Side-chain changes in a minibinder against a MerR regulator

The target is a DNA-binding transcriptional MerR regulator from Pseudomonadota.

Target sequence: MNYHTSVFTIGNLAKSSGVTTPTIRFYEEIGLIPKARRSQSGQRYYEDEDVSRVTFIKQCRDFGFSIDQIRVLLELSVSSERNCIETRDIAQGHLDEVRQKMEELRKLEARLETFVKRCDEACAGGPGDECIIFKDLAGQPTRSCCG

Starting binder sequence: GPGSPPSEEERELAEQILALVTPQLEERGKDVRPARFFVARLQATADDGDDVSAETAIEWVAMLLDGNITPEEIRQLRPLLEAFRAAARRRLAQ

In silico complex, binder last:
């Protein structure tokens, strides 16, 4: 692959990564990314590697990885002495967590579907019927959720 | 103006924010040093002229807490963050 390192301002890095400028600087402060290099005028500058790194961090956050897990994953991504099994094991652990949350959401979906169906049945009872989904959650009779 | 040192009000609010966030990290068994970095970043962001909403700052704390920030913790933190932002803006407007 042939490429030349581009020089980016922090504003360009923010646009490219989808992470706000203050958040990028927060990442630097907590040591999640290295301190920015400085130009002769003292302005921060960044390179293509920094875009990849910040984008990777954002993706890991979207997956729900902790800061500690992200540090390990970043370290693994640049080490030639480590193998993919460590990275795979960390990712597998998080995948298991995501699957558990998906099951919880499926249960919530089923409960909401039941409530909506009960609301539809009450509204089919004709004019003046009340359907209050939230009162049904409390186990009380409801008469209206439709005008 | 730009470049002026933090006001007494800013320093007092920063101490209050630090005092609030540090136990939140401790309760979760986490390293407390990032609380200082969080407060330092808030101050430095104001000095750089960047605008950090209370919502963004709360997201940073939530990140330090692995997403486990409670509504009560948010209710305690938000007024301090809003006051800090306002104090910083007043200083920078001088």
């Amino acid at each position: 692959m042939n490429y030349h390192t581009s020089v980016f301002t922090i504003g360009n890095l923010a646009k490219s990564s989808g992470v706000t400028t203050p958040t990028i600087r927060f990442y630097e402060e907590i040591g999640l990314i290295p301190k920015a290099r400085r130009s002769q005028s003292g302005q921060r500058y960044y390179e293509d590697e920094d875009v990849s790194r910040v984008t990777f961090i954002k993706q890991c956050r979207d997956f729900g990885f902790s800061i500690d897990q992200i540090r390990v994953l970043l370290e693994l991504s640049v080490s030639s002495e480590r193998n993919c099994i460590e990275t795979r094991d960390i990712a597998q652990g998080h995948l298991d967590e995501v699957r558990q949350k998906m099951e919880e959401l499926r249960k919530l979906e089923a409960r909401l579907e039941t409530f909506v169906k009960r609301c539809d049945e009450a509204c089919a009872g004709g004019p003046g019927d009340e359907c209050i989904i939230f009162k049904d959650l409390a186990g009380q009779p409801t008469r209206s959720c439709c005008g | 103006g730009p470049g002026s040192p933090p006001s007494e009000e800013e320093r007092e609010l920063a101490e209050q924010i630090l005092a609030l966030v540090t136990p939140q990290l401790e309760e979760r068994g986490k390293d407390v040093r990032p609380a200082r970095f969080f407060v330092a970043r808030l101050q430095a962001t104001a000095d750089d002229g960047d605008d950090v909403s209370a919502e963004t700052a709360i997201e940073w704390v939530a990140m330090l807490l692995d997403g486990n920030i409670t509504p009560e913790e948010i209710r305690q933190l938000r007024p301090l963050l809003e006051a800090f932002r306002a104090a910083a803006r007043r200083r920078l407007a001088q």

All structures and binding effects described here are computed, and none has been measured.

1. The binder change D66→M lowers predicted affinity relative to the starting design, which remains the parent. The aspartate sits in a loop and rests against target S66. The variant cannot be placed on the target with confidence, so what methionine does there is unknown.

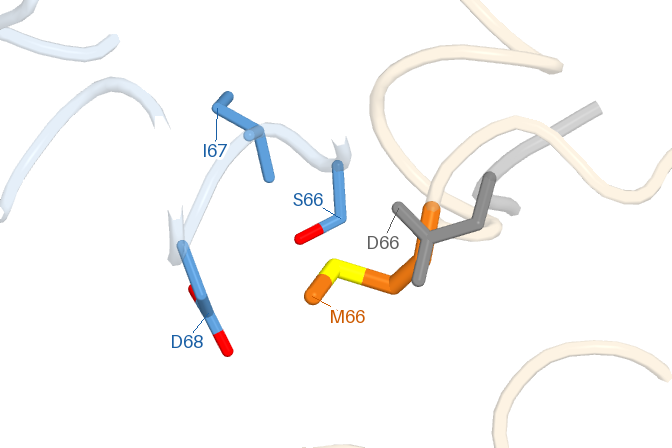
D66→M near target S66, I67 and D68, with the old side chain gray, the new one orange and target residues blue. Only one of the repeated predictions is pictured each time, with dashes for its possible hydrogen bonds; some don't hold up in repeat predictions, and the text doesn't count them.

2. With R41→I, in binder helix 2, predicted affinity falls. The arginine lies against target R25, F26 and E29 and forms a salt bridge with E29, although it also brings positive charge close to target R25 and R44. Isoleucine removes both the attraction and the repulsion, but no reliable binding geometry emerges to explain the net loss.

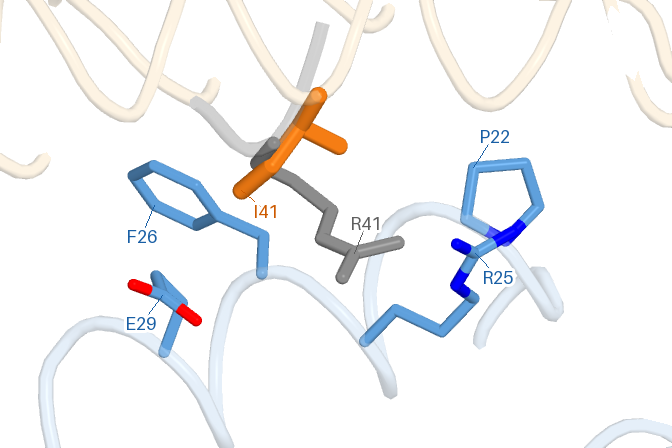
R41→I beside target P22, R25, F26 and E29.

3. W60→M, in binder helix 3, is predicted to destabilize the complex. Tryptophan covers target P22, T23 and F26 and hydrogen-bonds to T23. The variant's placement is uncertain, but a flexible methionine plausibly replaces neither the broad ring nor its hydrogen-bond donor.

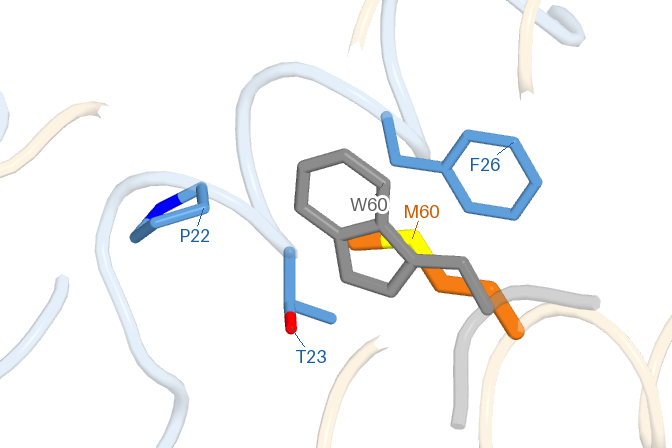
W60→M with target P22, T23 and F26.

4. When R41→V is combined with D50→I, predicted affinity decreases. Valine cannot make the arginine's salt bridge to target E29, while the binder's loop residue D50 only grazes target P22 and R25 in the parent. The modelled complex is unreliable, and the effects of the two changes cannot be separated.

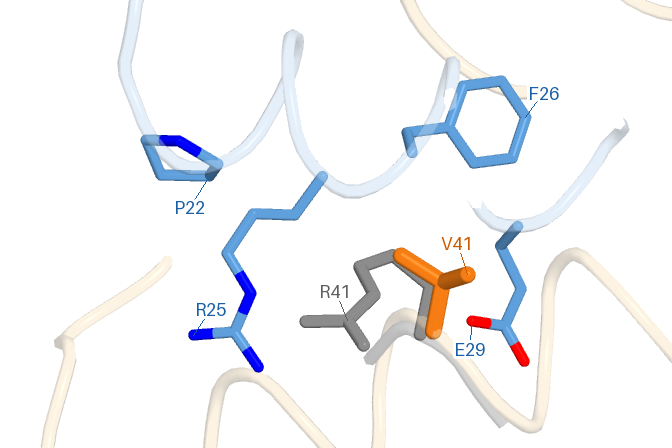
R41→V near target P22, R25, F26 and E29, with the variant laid onto the parent's pose.

5. Predicted affinity falls with R41→L. Leucine branches farther from the backbone than isoleucine or valine and suits a helix better, yet it too gives no trustworthy arrangement on the target. Poor helix formation alone is therefore unlikely to explain the losses at this position.

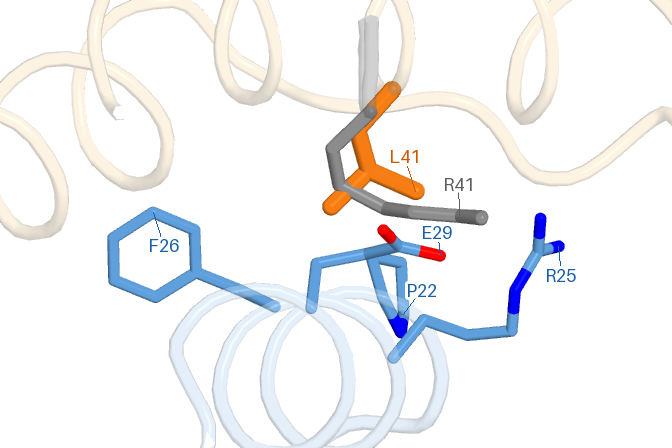
R41→L alongside target P22, R25, F26 and E29.

6. The loop changes D50→P and D66→L together are predicted to destabilize the complex. Proline restricts the backbone at the fringe of the interface, and leucine puts a nonpolar group where aspartate meets target S66. The result agrees with variant 1, but the new contacts are uncertain and either change could be responsible.

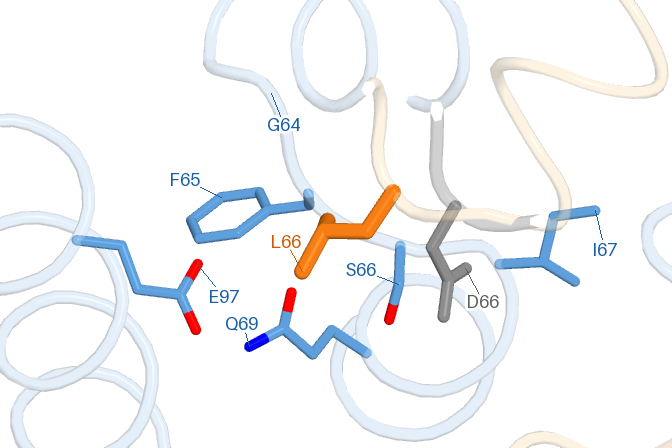
D66→L among target G64, F65, S66, I67, Q69 and E97.

7. A40→D, in binder helix 2, leaves predicted affinity about the same. Alanine has no consistent contact with the target, whereas aspartate comes near the like charge of target E29, and binder F37 loses its contact with target I30. Neither effect appears costly here, and the parent is kept.

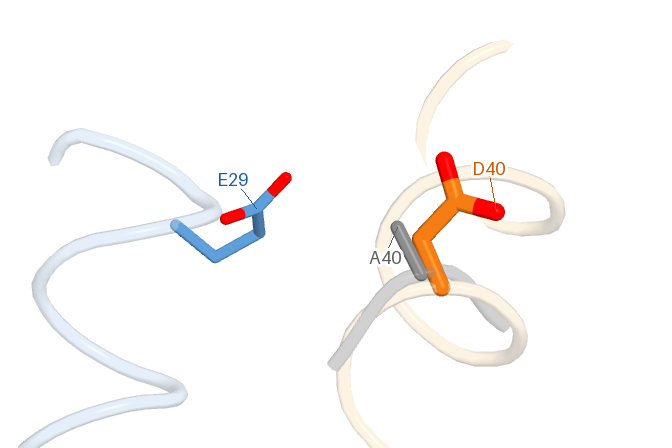
A40→D next to target E29.

8. After M63→A, in binder helix 3, predicted affinity is essentially unchanged, and the parent stays. Methionine touches target Y27, R61 and I67. Alanine gives up Y27, keeps the others and gains a hydrogen bond between its backbone and that of target I67. Either this bond offsets the lost packing, or the methionine side chain may contribute little.

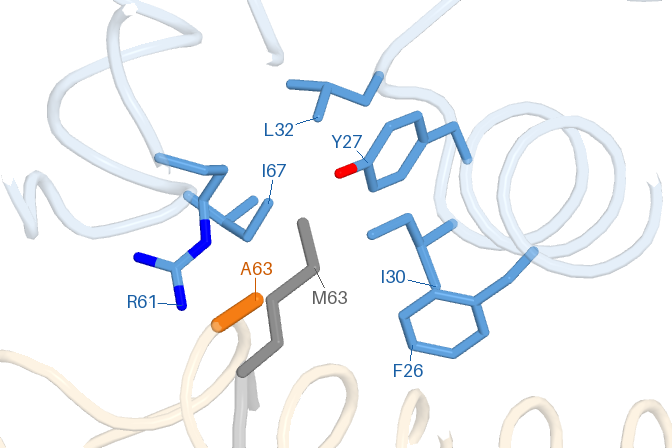
M63→A amid target F26, Y27, I30, L32, R61 and I67.

9. A44→L, in binder helix 2, makes little difference to predicted affinity and is not carried forward. Neither side chain engages the target consistently. Added hydrophobic bulk presumably offers nothing unless it finds a surface to lie against.

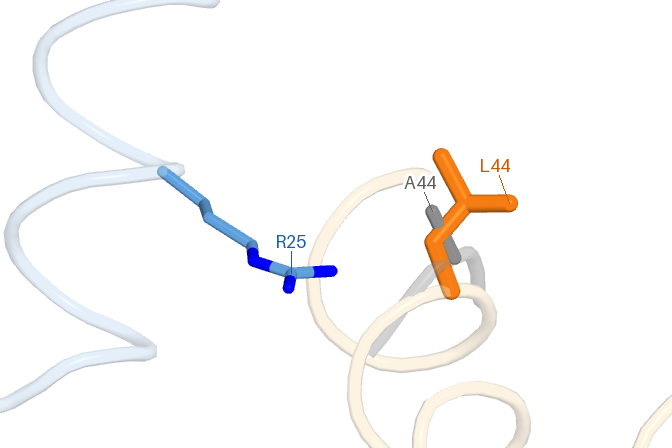
A44→L near target R25.

10. With P34→L, in binder helix 2, predicted affinity rises. Proline makes no lasting target contact, while leucine reaches target I30. This nonpolar pairing is a likely source of the gain, and replacing proline may also suit the helix. The salt bridge from binder R41 to target E29 disappears, suggesting that it is dispensable. This variant becomes the parent.

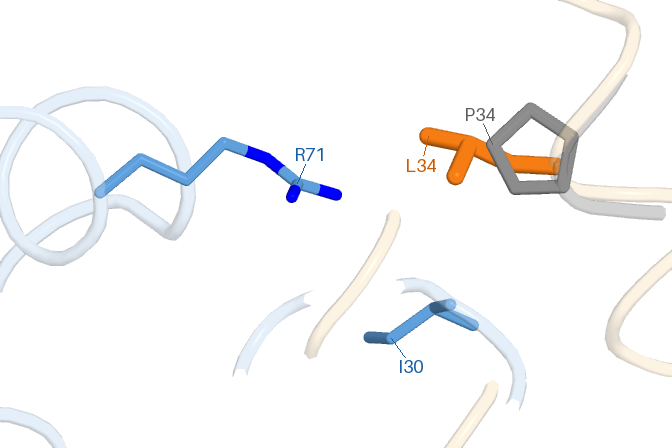
P34→L with target I30 and R71.

11. M63→F produces a large increase in predicted affinity. Phenylalanine keeps methionine's contacts with target R61 and I67, leaves Y27, and adds L32 and I70. The rigid ring seems to fill a hydrophobic pocket that methionine uses poorly, which would also explain why alanine costs so little. A position that tolerates trimming can still have much to offer. The new parent carries L34 and F63.

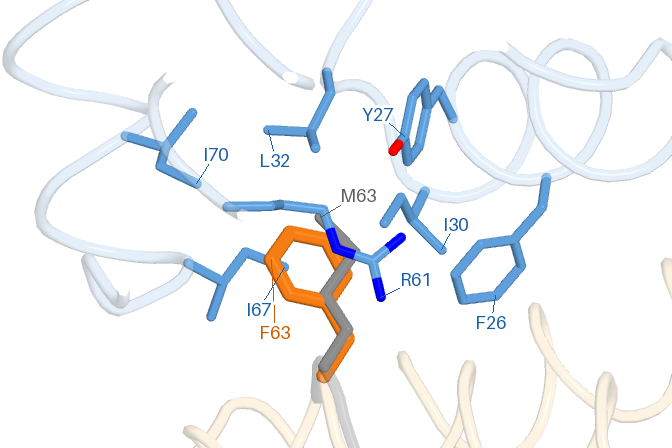
M63→F among target F26, Y27, I30, L32, R61, I67 and I70.

12. Predicted affinity decreases with D66→E. In this parent, the aspartate both touches target S66 and hydrogen-bonds to the backbone of target I67. Glutamate keeps the charge and the S66 contact but loses the hydrogen bond, probably because its extra methylene displaces the carboxylate. Together with variant 1, this suggests that a short polar side chain fits best.

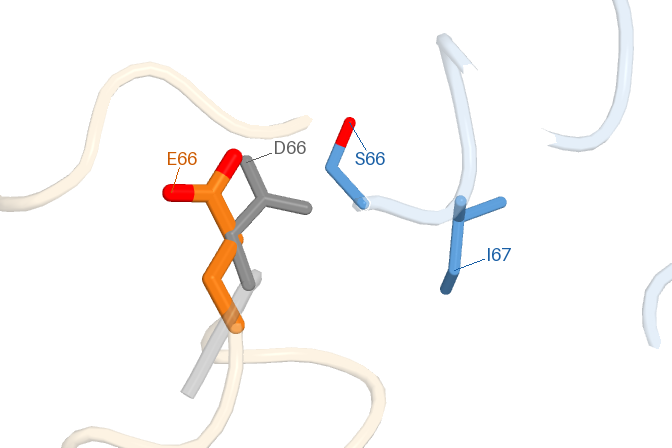
D66→E beside target S66 and I67.

13. F63→Y is predicted to destabilize the complex greatly. Tyrosine meets the same target residues as phenylalanine, namely L32, R61, I67 and I70, so the contacts alone do not explain the loss. A reasonable inference is that the hydroxyl crowds the pocket or is buried without a hydrogen-bond partner.

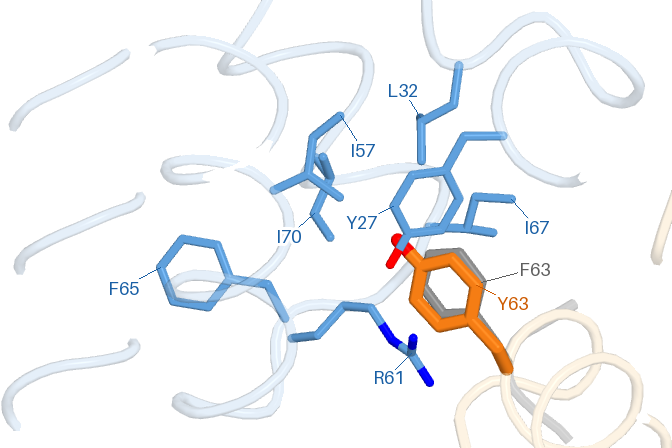
F63→Y amid target Y27, L32, I57, R61, F65, I67 and I70.

14. When E59→R joins F63→Y, predicted affinity falls steeply relative to the parent. Binder E59, in helix 3, makes only glancing contact with target R61, and an arginine there could repel it. No dependable model of the complex is available to check this. Because tyrosine alone causes a large loss, the part played by E59→R is unknown.

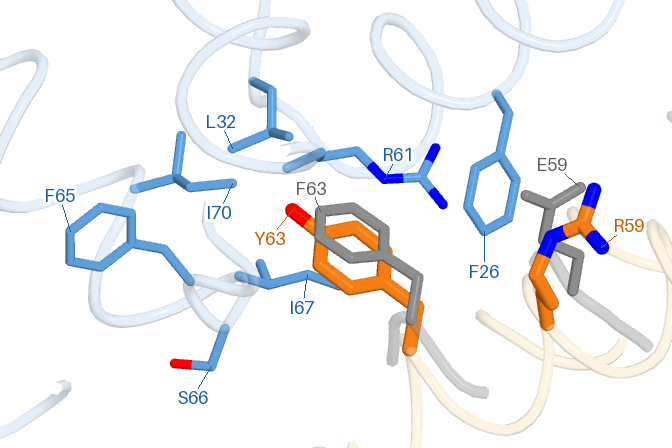
F63→Y and E59→R with target F26, L32, R61, F65, S66, I67 and I70.

15. W60→F sharply decreases predicted affinity. Phenylalanine is aromatic, but it offers less surface for target P22, T23 and F26 and lacks the ring NH that can donate a hydrogen bond to T23. Although the variant's binding geometry is unresolved, aromatic character alone appears insufficient here.

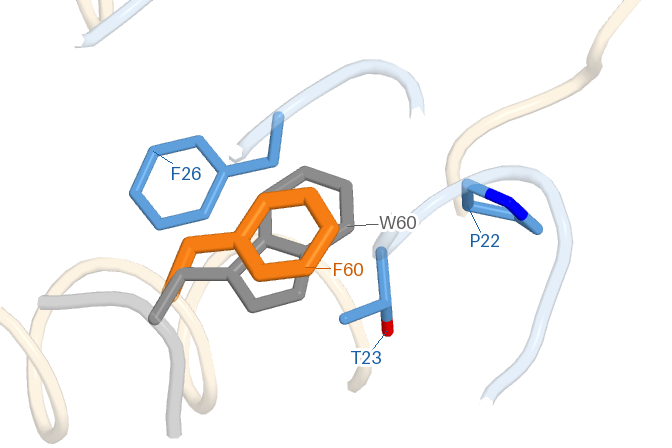
W60→F next to target P22, T23 and F26.

16. Together, F37→M and R41→A, both in binder helix 2, are predicted to stabilize the complex. Methionine preserves the contact with target I30. Alanine still touches target F26 and E29, but no longer contacts R25 or holds a positive charge near target R25 and R44. The surroundings also adjust: binder T45 gains contact with target P22 and R25, and binder F63 with target F26. Meanwhile binder L34 leaves target I30, binder D48 stops packing against target R25, and binder D66 loses its hydrogen bond to target I67. Relief of repulsion may help, with alanine allowing a fit that bulkier isoleucine, valine and leucine do not. However, those residues are tested on a different parent, and neither of the present changes is tested alone. Both carry forward into the new parent.

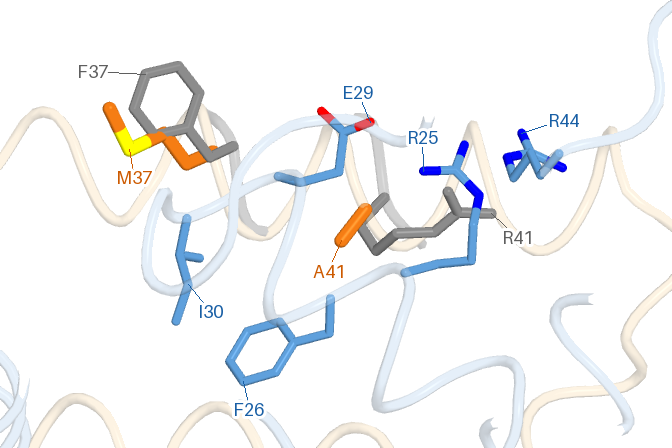
R41→A and F37→M alongside target R25, F26, E29, I30 and R44.

17. With F63→V, predicted affinity falls. Valine retains contact with target F26, R61 and I67 but cannot reach L32 or I70, and binder E59 loses the salt bridge it makes to target R61 in this parent. This supports the idea that phenylalanine's value lies in reaching farther into the pocket.

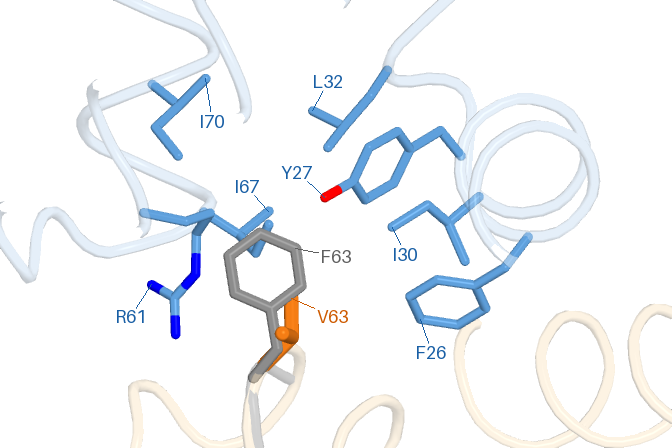
F63→V among target F26, Y27, I30, L32, R61, I67 and I70.

18. W60→E decreases predicted affinity, so the parent is retained. Glutamate keeps a hydrogen bond to target T23 and contact with F26, but loses tryptophan's packing against P22 and T23. It forms a salt bridge to target R61 as binder E59 loses its own, and binder F38 comes to rest on target F26. These exchanges apparently fail to replace the broad indole surface, even with a hydrogen bond in place.

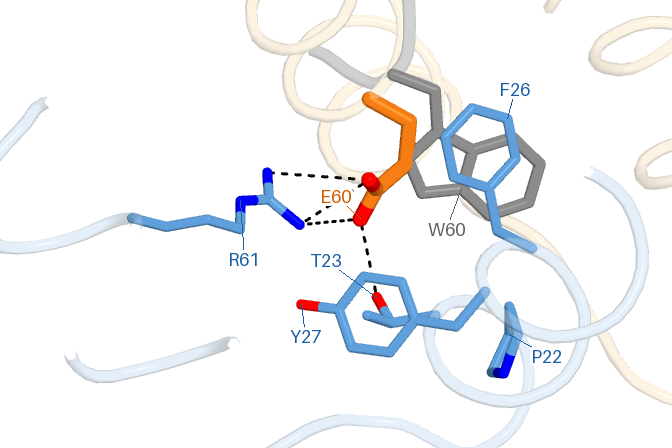
W60→E with target P22, T23, F26, Y27 and R61.

The best design overall is variant 16, which carries P34→L, F37→M, R41→A and M63→F. Its predicted affinity is far higher than that of the starting design, and its interface is modelled with confidence.

Final binder sequence: GPGSPPSEEERELAEQILALVTPQLEERGKDVRLARMFVAALQATADDGDDVSAETAIEWVAFLLDGNITPEEIRQLRPLLEAFRAAARRRLAQ

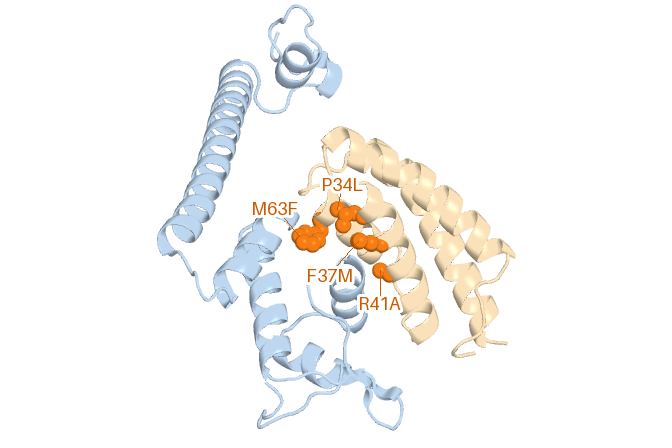
The whole final complex, with the target pale blue, the binder pale orange and the side chains that differ from the start shown as orange spheres.

The predictions favor a binder anchored by two aromatic residues on helix 3. Position 63 does best with phenylalanine, which fills the largely nonpolar site formed by target F26, L32, R61, I67 and I70. Position 60 does best with tryptophan, which combines broad coverage of target P22, T23 and F26 with a hydrogen bond to T23. Binder L64 adds to the packing around target F26, while binder T45, D50 and V52 gather around target P22.

On helix 2, the favored combination is methionine at 37, against target I30, with a small, uncharged alanine at 41, against target F26 and E29. Leucine is preferred to proline at 34, although its contact with target I30 does not persist in the final model. In the loop, position 66 favors a short aspartate beside target S66. Complementary charges complete the modelled interface, pairing binder K30 with target D68, binder D48 with target R25 and R44, and binder E59 with target R61, though no variant isolates their contributions.

The predictions argue against tyrosine or a smaller aliphatic residue at binder position 63, against methionine, phenylalanine or glutamate at 60, and against longer or nonpolar side chains at 66. Branched hydrophobic residues at 41 are also disfavored, at least in the starting design.